The target is an NTP pyrophosphohydrolase MazG-like domain-containing protein from Flavobacteriales.

Target sequence: MDKLISNVKTWASDKNLLKEENIHAQMLKVLEEVGETAGAILKKKDQEIIDGLGDSFVTLIILCYQLNLEPKDCLQKAWNEIKNRKGKTVNGTFIREE

Starting antibody Fv, with heavy (HC) and light (LC) chains each numbered sequentially: VH: QVQLQESGPGLVKPSETLSLTCTVSGGSVNNRYYLWGWIRQPPGKGLEWIGSINFLGIAYYNPSLKSRVTISVDTSKNQFSLKMNSMTAADTAVYYCARILRTYGSDLPYPSLDYFDYWGQGTLVTVSS VL: QSALTQPPSVSGAPGQRVAISCTGSSADPDDRVAIHWYQQLPRTAPKLLIYGGSLRPSGVPDRFSGSQSGTSASLVITGLQPEDEADYFCQSTDDVTEVSVFGTGTKVTVL

A model of the two together, with the target as the first chain:
């Protein structure tokens, strides 16, 4: 995973995509890829689901670097918050308790 | 103008824990563009990076030291700290704190830059009984 | 980036040119990691001299220049002056592990 994230960073840097001025356009790209994935799930198009999930990861990774944030640090912070979170799954959704 | 100042004991007994603090002035430790690092230099020898910590409190360590090093940041005091367990004579060195500037996607052919742009004056720590 | 090797010492007379190499080992030729340089005057803290392979911070004289190709970098001092007698270190940070490594260090002696 770490090498793949690094490869995306390098690719995006080479394409001149890692500019802070691009963050709004990049966020719209994130929404586009997530939306296409949702559509692919509803239509049960397996190949498009895989492509959409991958593209969603790539677009989010790029957004992190545009904001001068390391994607794995963002993920680590989220994991530290959830790793001891208590709750149960109800109808396929995790319901948090304190 | 950012300034960094190391503080802590200059003498540590073998097997004890070193505790150093770096006080930052003229800037904030809570800034997404910087990390805060500890580097040491044994007398007459080269520089060894010990570890760095970012504004989120996520630390990175030299693999050779990781088992006995902890770095922390205290945003309320604008400080970051080093603890190193199980000190030996080999750990006698000048200890520096430093600011690291991190950027991504510069006009240079390097996807990221990480360099130590400001250093403290250093503090000698001697490990002796 | 695992290790950065520098010559232990170089020397020159005032006004001459000296060059210091910094050589890293690279397992992946596609990795592009910048090399930075620091000057450490006697009994003082290191000071940033060159970053990004070739850029000088404000206040660094233009007789100091850096270059980089792949995992190899060079620091060149032209018009060598007595105050340039110091230790010089290169440094890089691994793009994946974020481990920072300083070079072995080079003592510049002005004759």

All structures and binding effects here are computed and would need experimental confirmation.

The first mutant combines HC Y104I, HC P111Q and LC D28W. HC Tyr104 lies against target Lys9, Tyr65 and Asn68, HC Pro111 against Lys9 and Thr10, and LC Asp28 pairs with Lys3 (residues without a chain label are the target's). Modelled in complex, the mutant is seemingly a much weaker binder. HC Gln111 gains a hydrogen bond to Thr10, but HC Ile104 misses Lys9, and both LC Asp28 and LC Asp31 salt bridges to Lys3 vanish, which probably outweighs that gain.

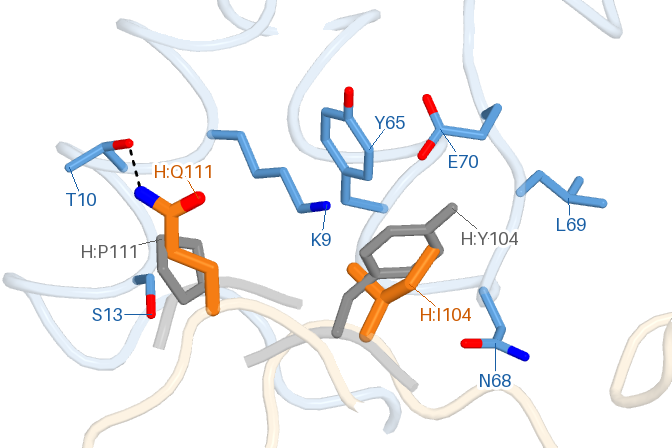
HC Y104I and P111Q near Lys9, Thr10 and Tyr65, with old side chains gray, new ones orange and target residues blue. Only one of the repeated predictions is pictured each time, with dashes for its possible hydrogen bonds; only those that persist from model to model count as bonds in the text.

HC N54F, LC D31R and LC R32S replace a hydrogen bond donor to Asp73 and salt bridge partners of Lys3 and Asp14, respectively. The predicted effect on binding, judged against the best design so far, is neutral. HC Phe54 rests on Asp73, and LC Ser32 lets go of Asp14. LC Arg31 brings like charge near Lys3 but hydrogen-bonds to its backbone, Ser6 and Asn7, so gains may balance losses.

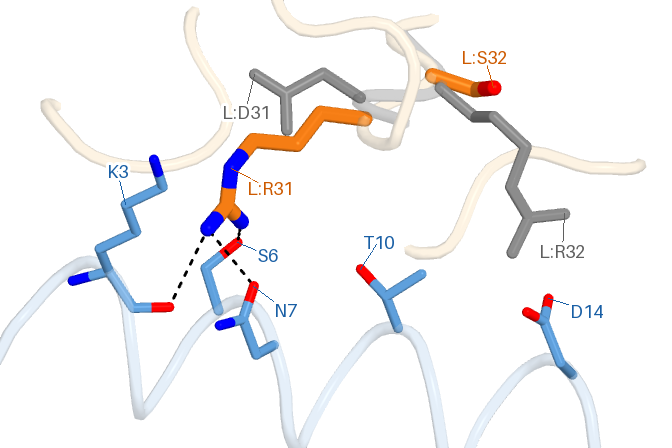
LC D31R and R32S near Lys3, Ser6, Asn7 and Asp14.

HC Y33H, Y104W and D107G alter the Tyr33 hydrogen bond to Glu20, the Tyr104 packing and the Asp107 salt bridge to Lys19. What they do to predicted binding is reduce it sharply. HC His33 bonds to Asn68 instead, and HC Trp104 extends to Leu69, but glycine has no charge to offer Lys19. The lost polar pairings may be responsible.

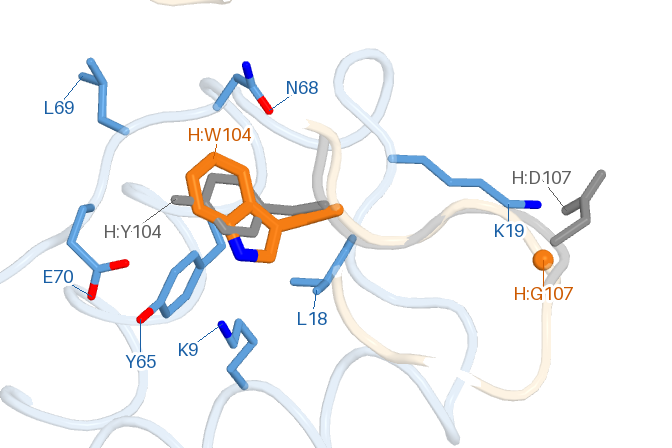
HC Y104W and D107G near Lys19, Tyr65 and Leu69.

HC Y104L removes the ring lying on Lys9, Tyr65 and Asn68, while LC D95E lengthens an acid that engages Ser6 and Lys9. The modelled mutant appears to bind more weakly. HC Leu104 touches only Leu18, LC Glu95 keeps Lys9 but loses Ser6, and HC Asp107 parts from Lys19, suggesting that the CDR-H3 loop sits less well.

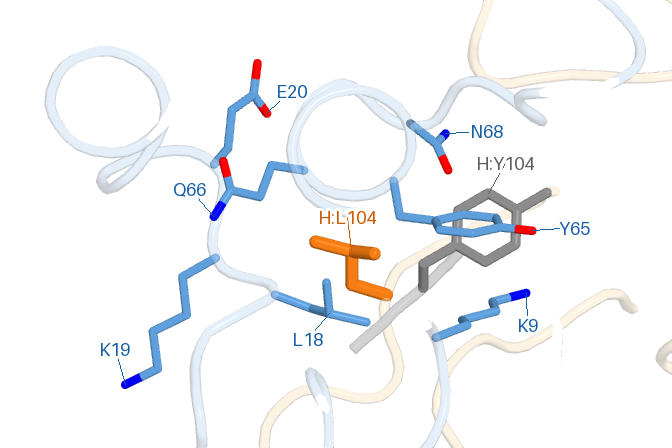
HC Y104L near Lys9, Leu18 and Tyr65.

HC Y104S shrinks the same ring, and LC D31N neutralizes a partner of Lys3. The computed effect on binding is a large reduction. HC Ser104 makes only a backbone hydrogen bond to Asn68, and LC Asn31 hardly reaches Lys3. Lost packing and lost charge plausibly both count.

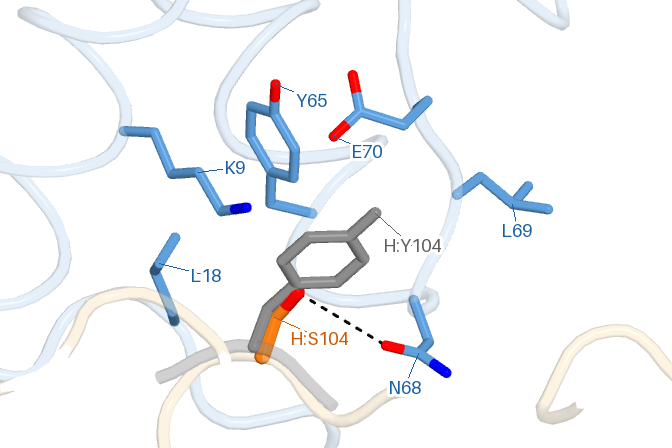
HC Y104S near Lys9, Tyr65 and Asn68.

HC Y33P replaces the tyrosine touching Glu20 and Asn68, and LC D95E again alters the partner of Ser6 and Lys9. Together they lower predicted binding. HC Pro33 merely grazes Asn68, neighboring HC Arg32 releases Glu20 and Asn68, and LC Glu95 holds only Lys9. Proline may distort CDR-H1, though the glutamate could share the blame.

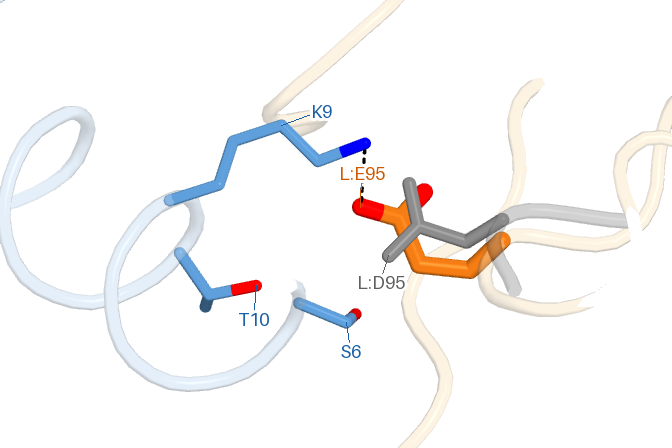
LC D95E near Ser6, Lys9 and Thr10.

HC P111Y enlarges the residue against Lys9 and Thr10, and LC R32D reverses the charge facing Asp14. This mutant is seemingly a far weaker binder in the model. No reliable arrangement of the complex emerges, so crowding by tyrosine and repulsion between acids are only conjectures.

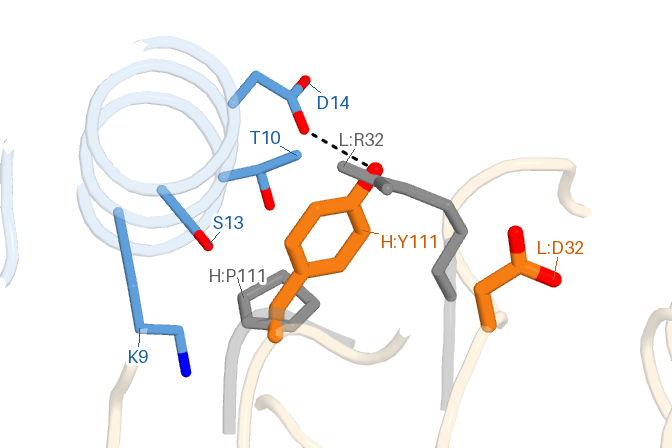
HC P111Y and LC R32D near Lys9, Thr10 and Asp14.

The next changes are HC R32K, HC T103L and LC V33T. HC Arg32 engages Glu20, Leu67, Asn68 and Leu69, HC Thr103 skims Asn68, and LC Val33 has no lasting contact. The predicted effect is an improvement, and all three are carried forward. HC Lys32 keeps only the Leu67 backbone and Leu69, the other two remain peripheral, and LC Asp31 loses Lys3. However, HC Tyr104 gains hydrogen bonds to Asn68 and Glu70. A better-seated CDR-H3 may explain the gain, which cannot be assigned to one change.

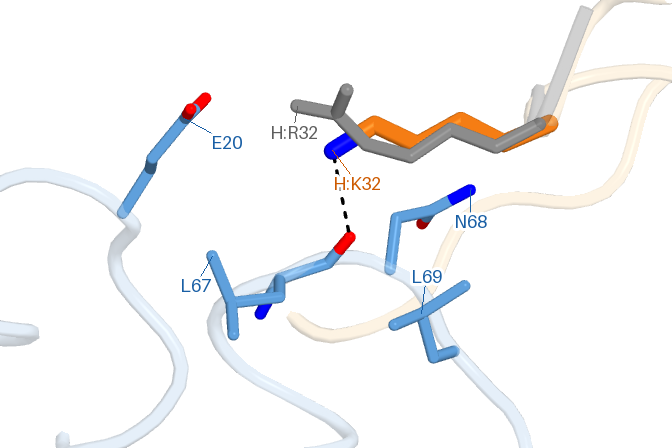
HC R32K near Glu20, Leu67, Asn68 and Leu69.

HC D114E alters a residue with no stable target contact. LC V96I enlarges one that touches Asp2 and Lys3 and bonds through its backbone to Lys72. Relative to the new best design, they improve computed binding, and both are kept. Neither changes partners, though HC Tyr104 now also packs against Glu70. Isoleucine may fit more snugly, but the contacts leave the gain largely unexplained.

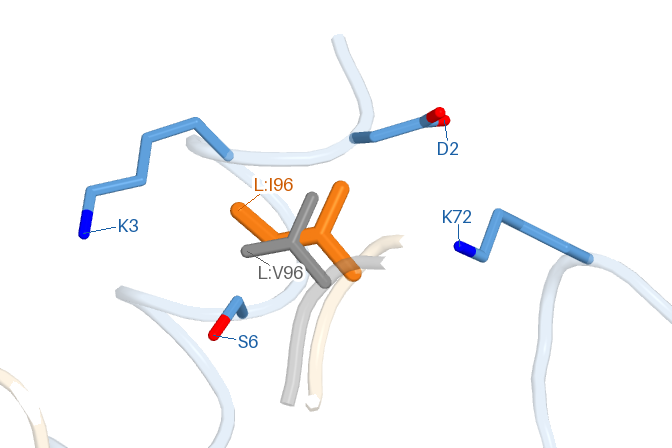
LC V96I near Asp2, Lys3 and Lys72.

HC Y60K, HC S106Q and LC R32N follow. In the best design so far, HC Tyr60 bonds to Asp73 and LC Arg32 meets Thr10 and Asp14. HC Ser106 nestles among Ser13, Asn16, Leu18 and Lys19, bonding to the backbone of Ser13, Leu17 and Leu18. The modelled mutant is seemingly a weaker binder. HC Lys60 and LC Asn32 make no sustained contact, and HC Gln106 only brushes Leu18, probably being too long for the serine's niche.

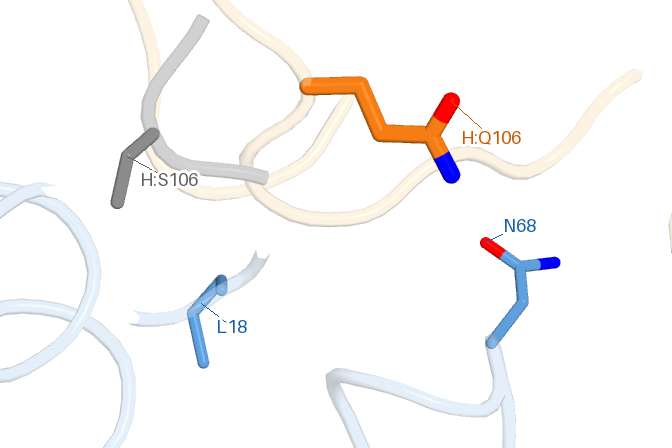
HC S106Q near Leu18 and Asn68, with the old binder laid onto the new pose.

HC I58L alters a side chain resting on Asp73 and Gln76, and HC Y104I replaces the ring that now also holds Glu70. The predicted effect is a reduction in binding. HC Leu58 keeps its partners, whereas HC Ile104 retains Lys9, Tyr65 and Asn68 but loses Glu70. Lacking both ring and hydroxyl, it is the likelier cause.

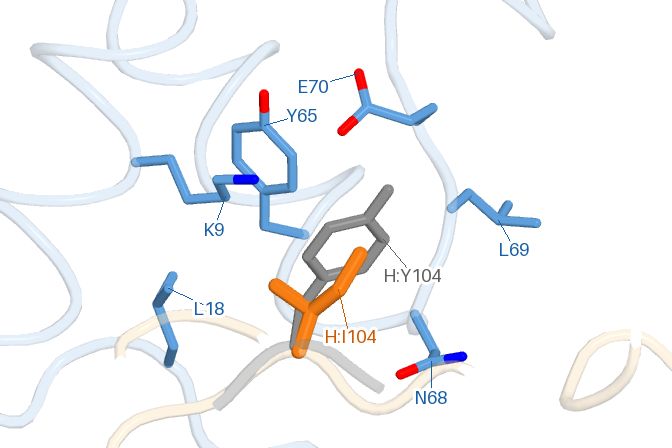
HC Y104I near Lys9, Tyr65, Asn68 and Glu70.

LC D28E lengthens the acid paired with Lys3, and LC D95Q neutralizes the one engaging Ser6 and Lys9. What they do to predicted binding is essentially nothing, and neither is kept. LC Glu28 preserves its salt bridge, while LC Gln95 loses Ser6 but hydrogen-bonds to Lys9, which apparently suffices.

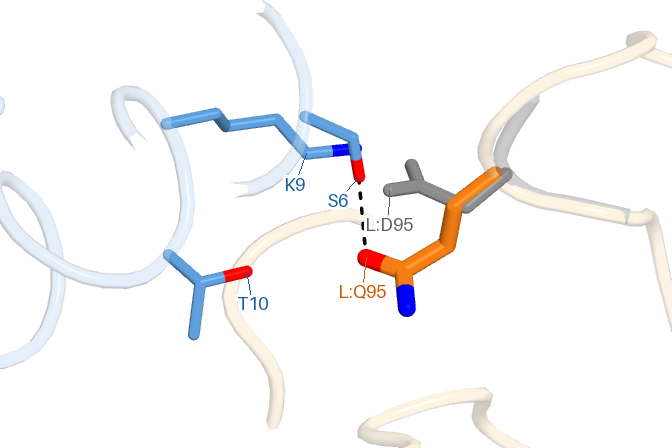
LC D95Q near Ser6, Lys9 and Thr10.

The same pair is next combined with HC L56V, which shortens a side chain lying on Asp73 and Lys77. In the model, this mutant seems no different as a binder from the best design so far. HC Val56 keeps only Lys77, LC Glu28 touches Lys3 without a salt bridge, and LC Gln95 again bonds to Lys9. These contacts appear to tolerate modest changes.

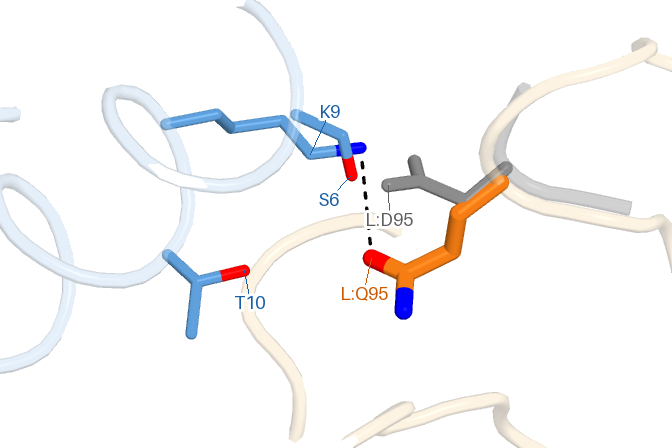
LC D95Q, in the mutant with HC L56V, near Ser6 and Lys9.

HC F55A removes the ring on Leu69, and HC Y104K puts a positive charge in place of the ring spanning Lys9 to Glu70. The computed effect is a steep reduction in binding. The complex cannot be placed with confidence; lost aromatic packing and repulsion from Lys9 are possible causes.

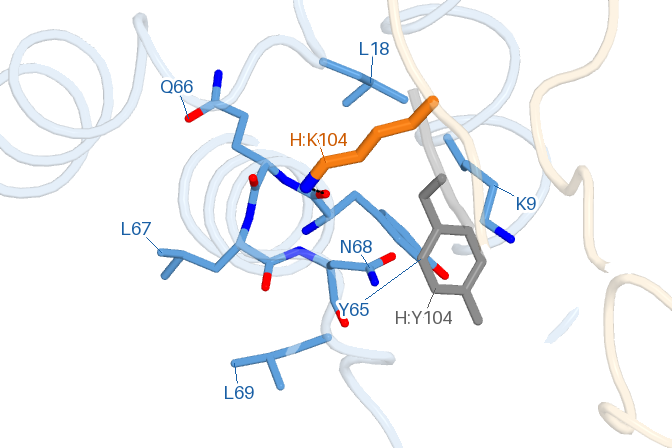
HC Y104K near Lys9, Tyr65 and Asn68.

HC L56Y and I58L alter the packing on Asp73, Gln76 and Lys77, while HC R102N replaces an arginine that bonds to Asn68 and pairs with Asp73. They greatly reduce predicted binding, leaving the docking uncertain. Since HC Leu58 kept its contacts earlier, the bulky tyrosine or the missing charge is more suspect.

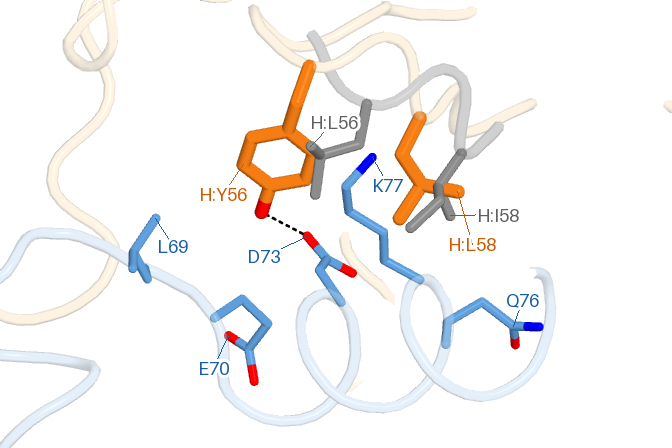
HC L56Y and I58L near Asp73, Gln76 and Lys77.

HC Y104L, S106V and P111T change the ring beside Tyr65, the serine beside Leu18 and the proline now on Thr10 and Ser13. The modelled mutant is seemingly a much weaker binder. HC Leu104 loses Lys9 and the Glu70 hydrogen bond, HC Val106 keeps only a backbone bond to Ser13, and HC Thr111 shifts to Lys9 and Thr10. Losing both hydroxyls at 104 and 106 probably loosens the loop's hold.

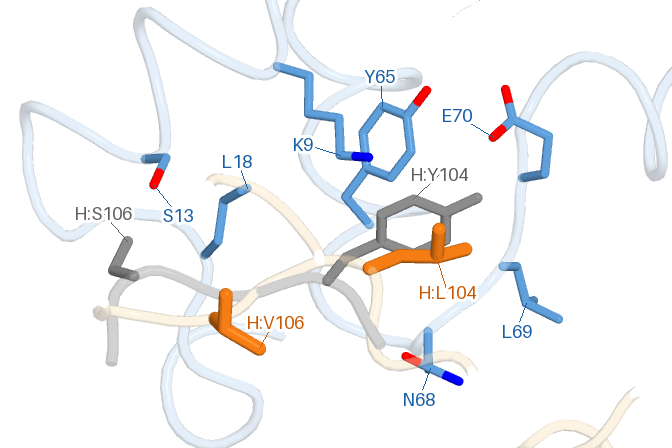
HC Y104L and S106V near Ser13, Leu18, Tyr65 and Glu70.

HC Y33W enlarges a ring resting on Asn68, and HC S106L replaces the serine bonded to the target backbone around Leu18. The predicted effect is a large reduction in binding. HC Trp33 still meets Asn68, but HC Leu106 finds no steady partner and HC Gly105 loses Ser13. Like glutamine and valine, leucine seems ill-suited to this small polar site.

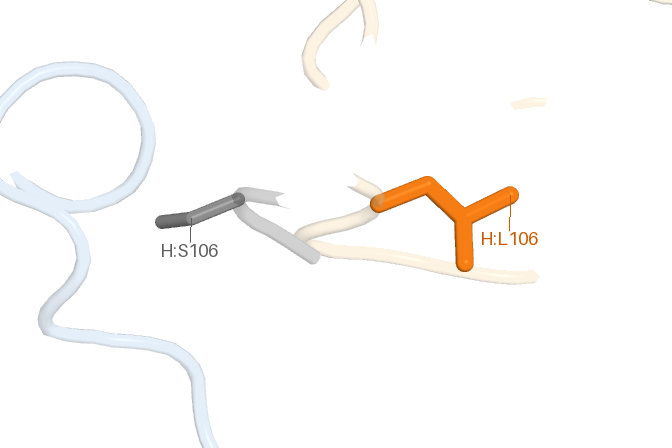
HC S106L, with the old binder laid onto the new pose and no target residue close enough to draw.

The best design overall carries HC R32K, T103L and D114E with LC V33T and V96I. It is predicted to bind far better than the start, with moderate confidence in the modelled interface.

Final sequence: VH: QVQLQESGPGLVKPSETLSLTCTVSGGSVNNKYYLWGWIRQPPGKGLEWIGSINFLGIAYYNPSLKSRVTISVDTSKNQFSLKMNSMTAADTAVYYCARILRLYGSDLPYPSLEYFDYWGQGTLVTVSS VL: QSALTQPPSVSGAPGQRVAISCTGSSADPDDRTAIHWYQQLPRTAPKLLIYGGSLRPSGVPDRFSGSQSGTSASLVITGLQPEDEADYFCQSTDDITEVSVFGTGTKVTVL

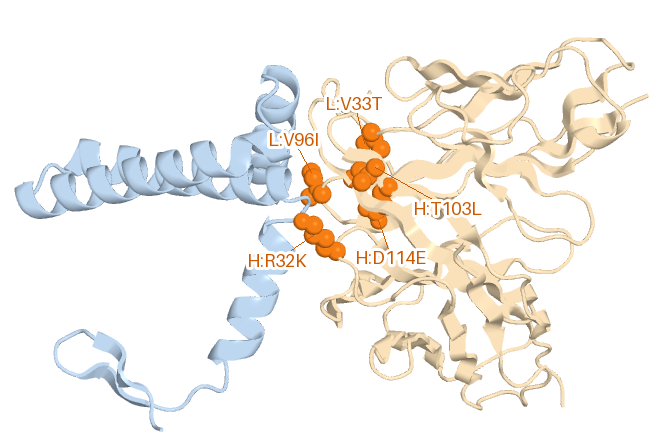
The final complex, with target pale blue, binder pale orange and changed side chains as orange spheres.

The predictions favor an interface centered on CDR-H3: tyrosine at HC 104 to cover Lys9, Tyr65 and Asn68 and bond to Glu70, small polar serine at HC 106 for the backbone around Leu18, and compact proline at HC 111. Every mutant replacing one of these fares worse, although each also carries other changes.

Around this center, they favor complementary charges, with HC Asp107 facing Lys19, HC Arg102 facing Asp73, and an acid at LC 28 facing Lys3. Lys9 accepts aspartate or glutamine at LC 95. Nonpolar HC Phe55, Leu56 and Ile58 cover the stretch from Leu69 to Lys77, and the best design pairs HC Lys32 with the Leu67 backbone and LC Ile96 with Asp2 and Lys3. The predictions argue against larger residues at HC 106 and, more tentatively, against replacing HC Tyr33, adding bulk at HC 56 or 111, or placing an acid opposite Asp14.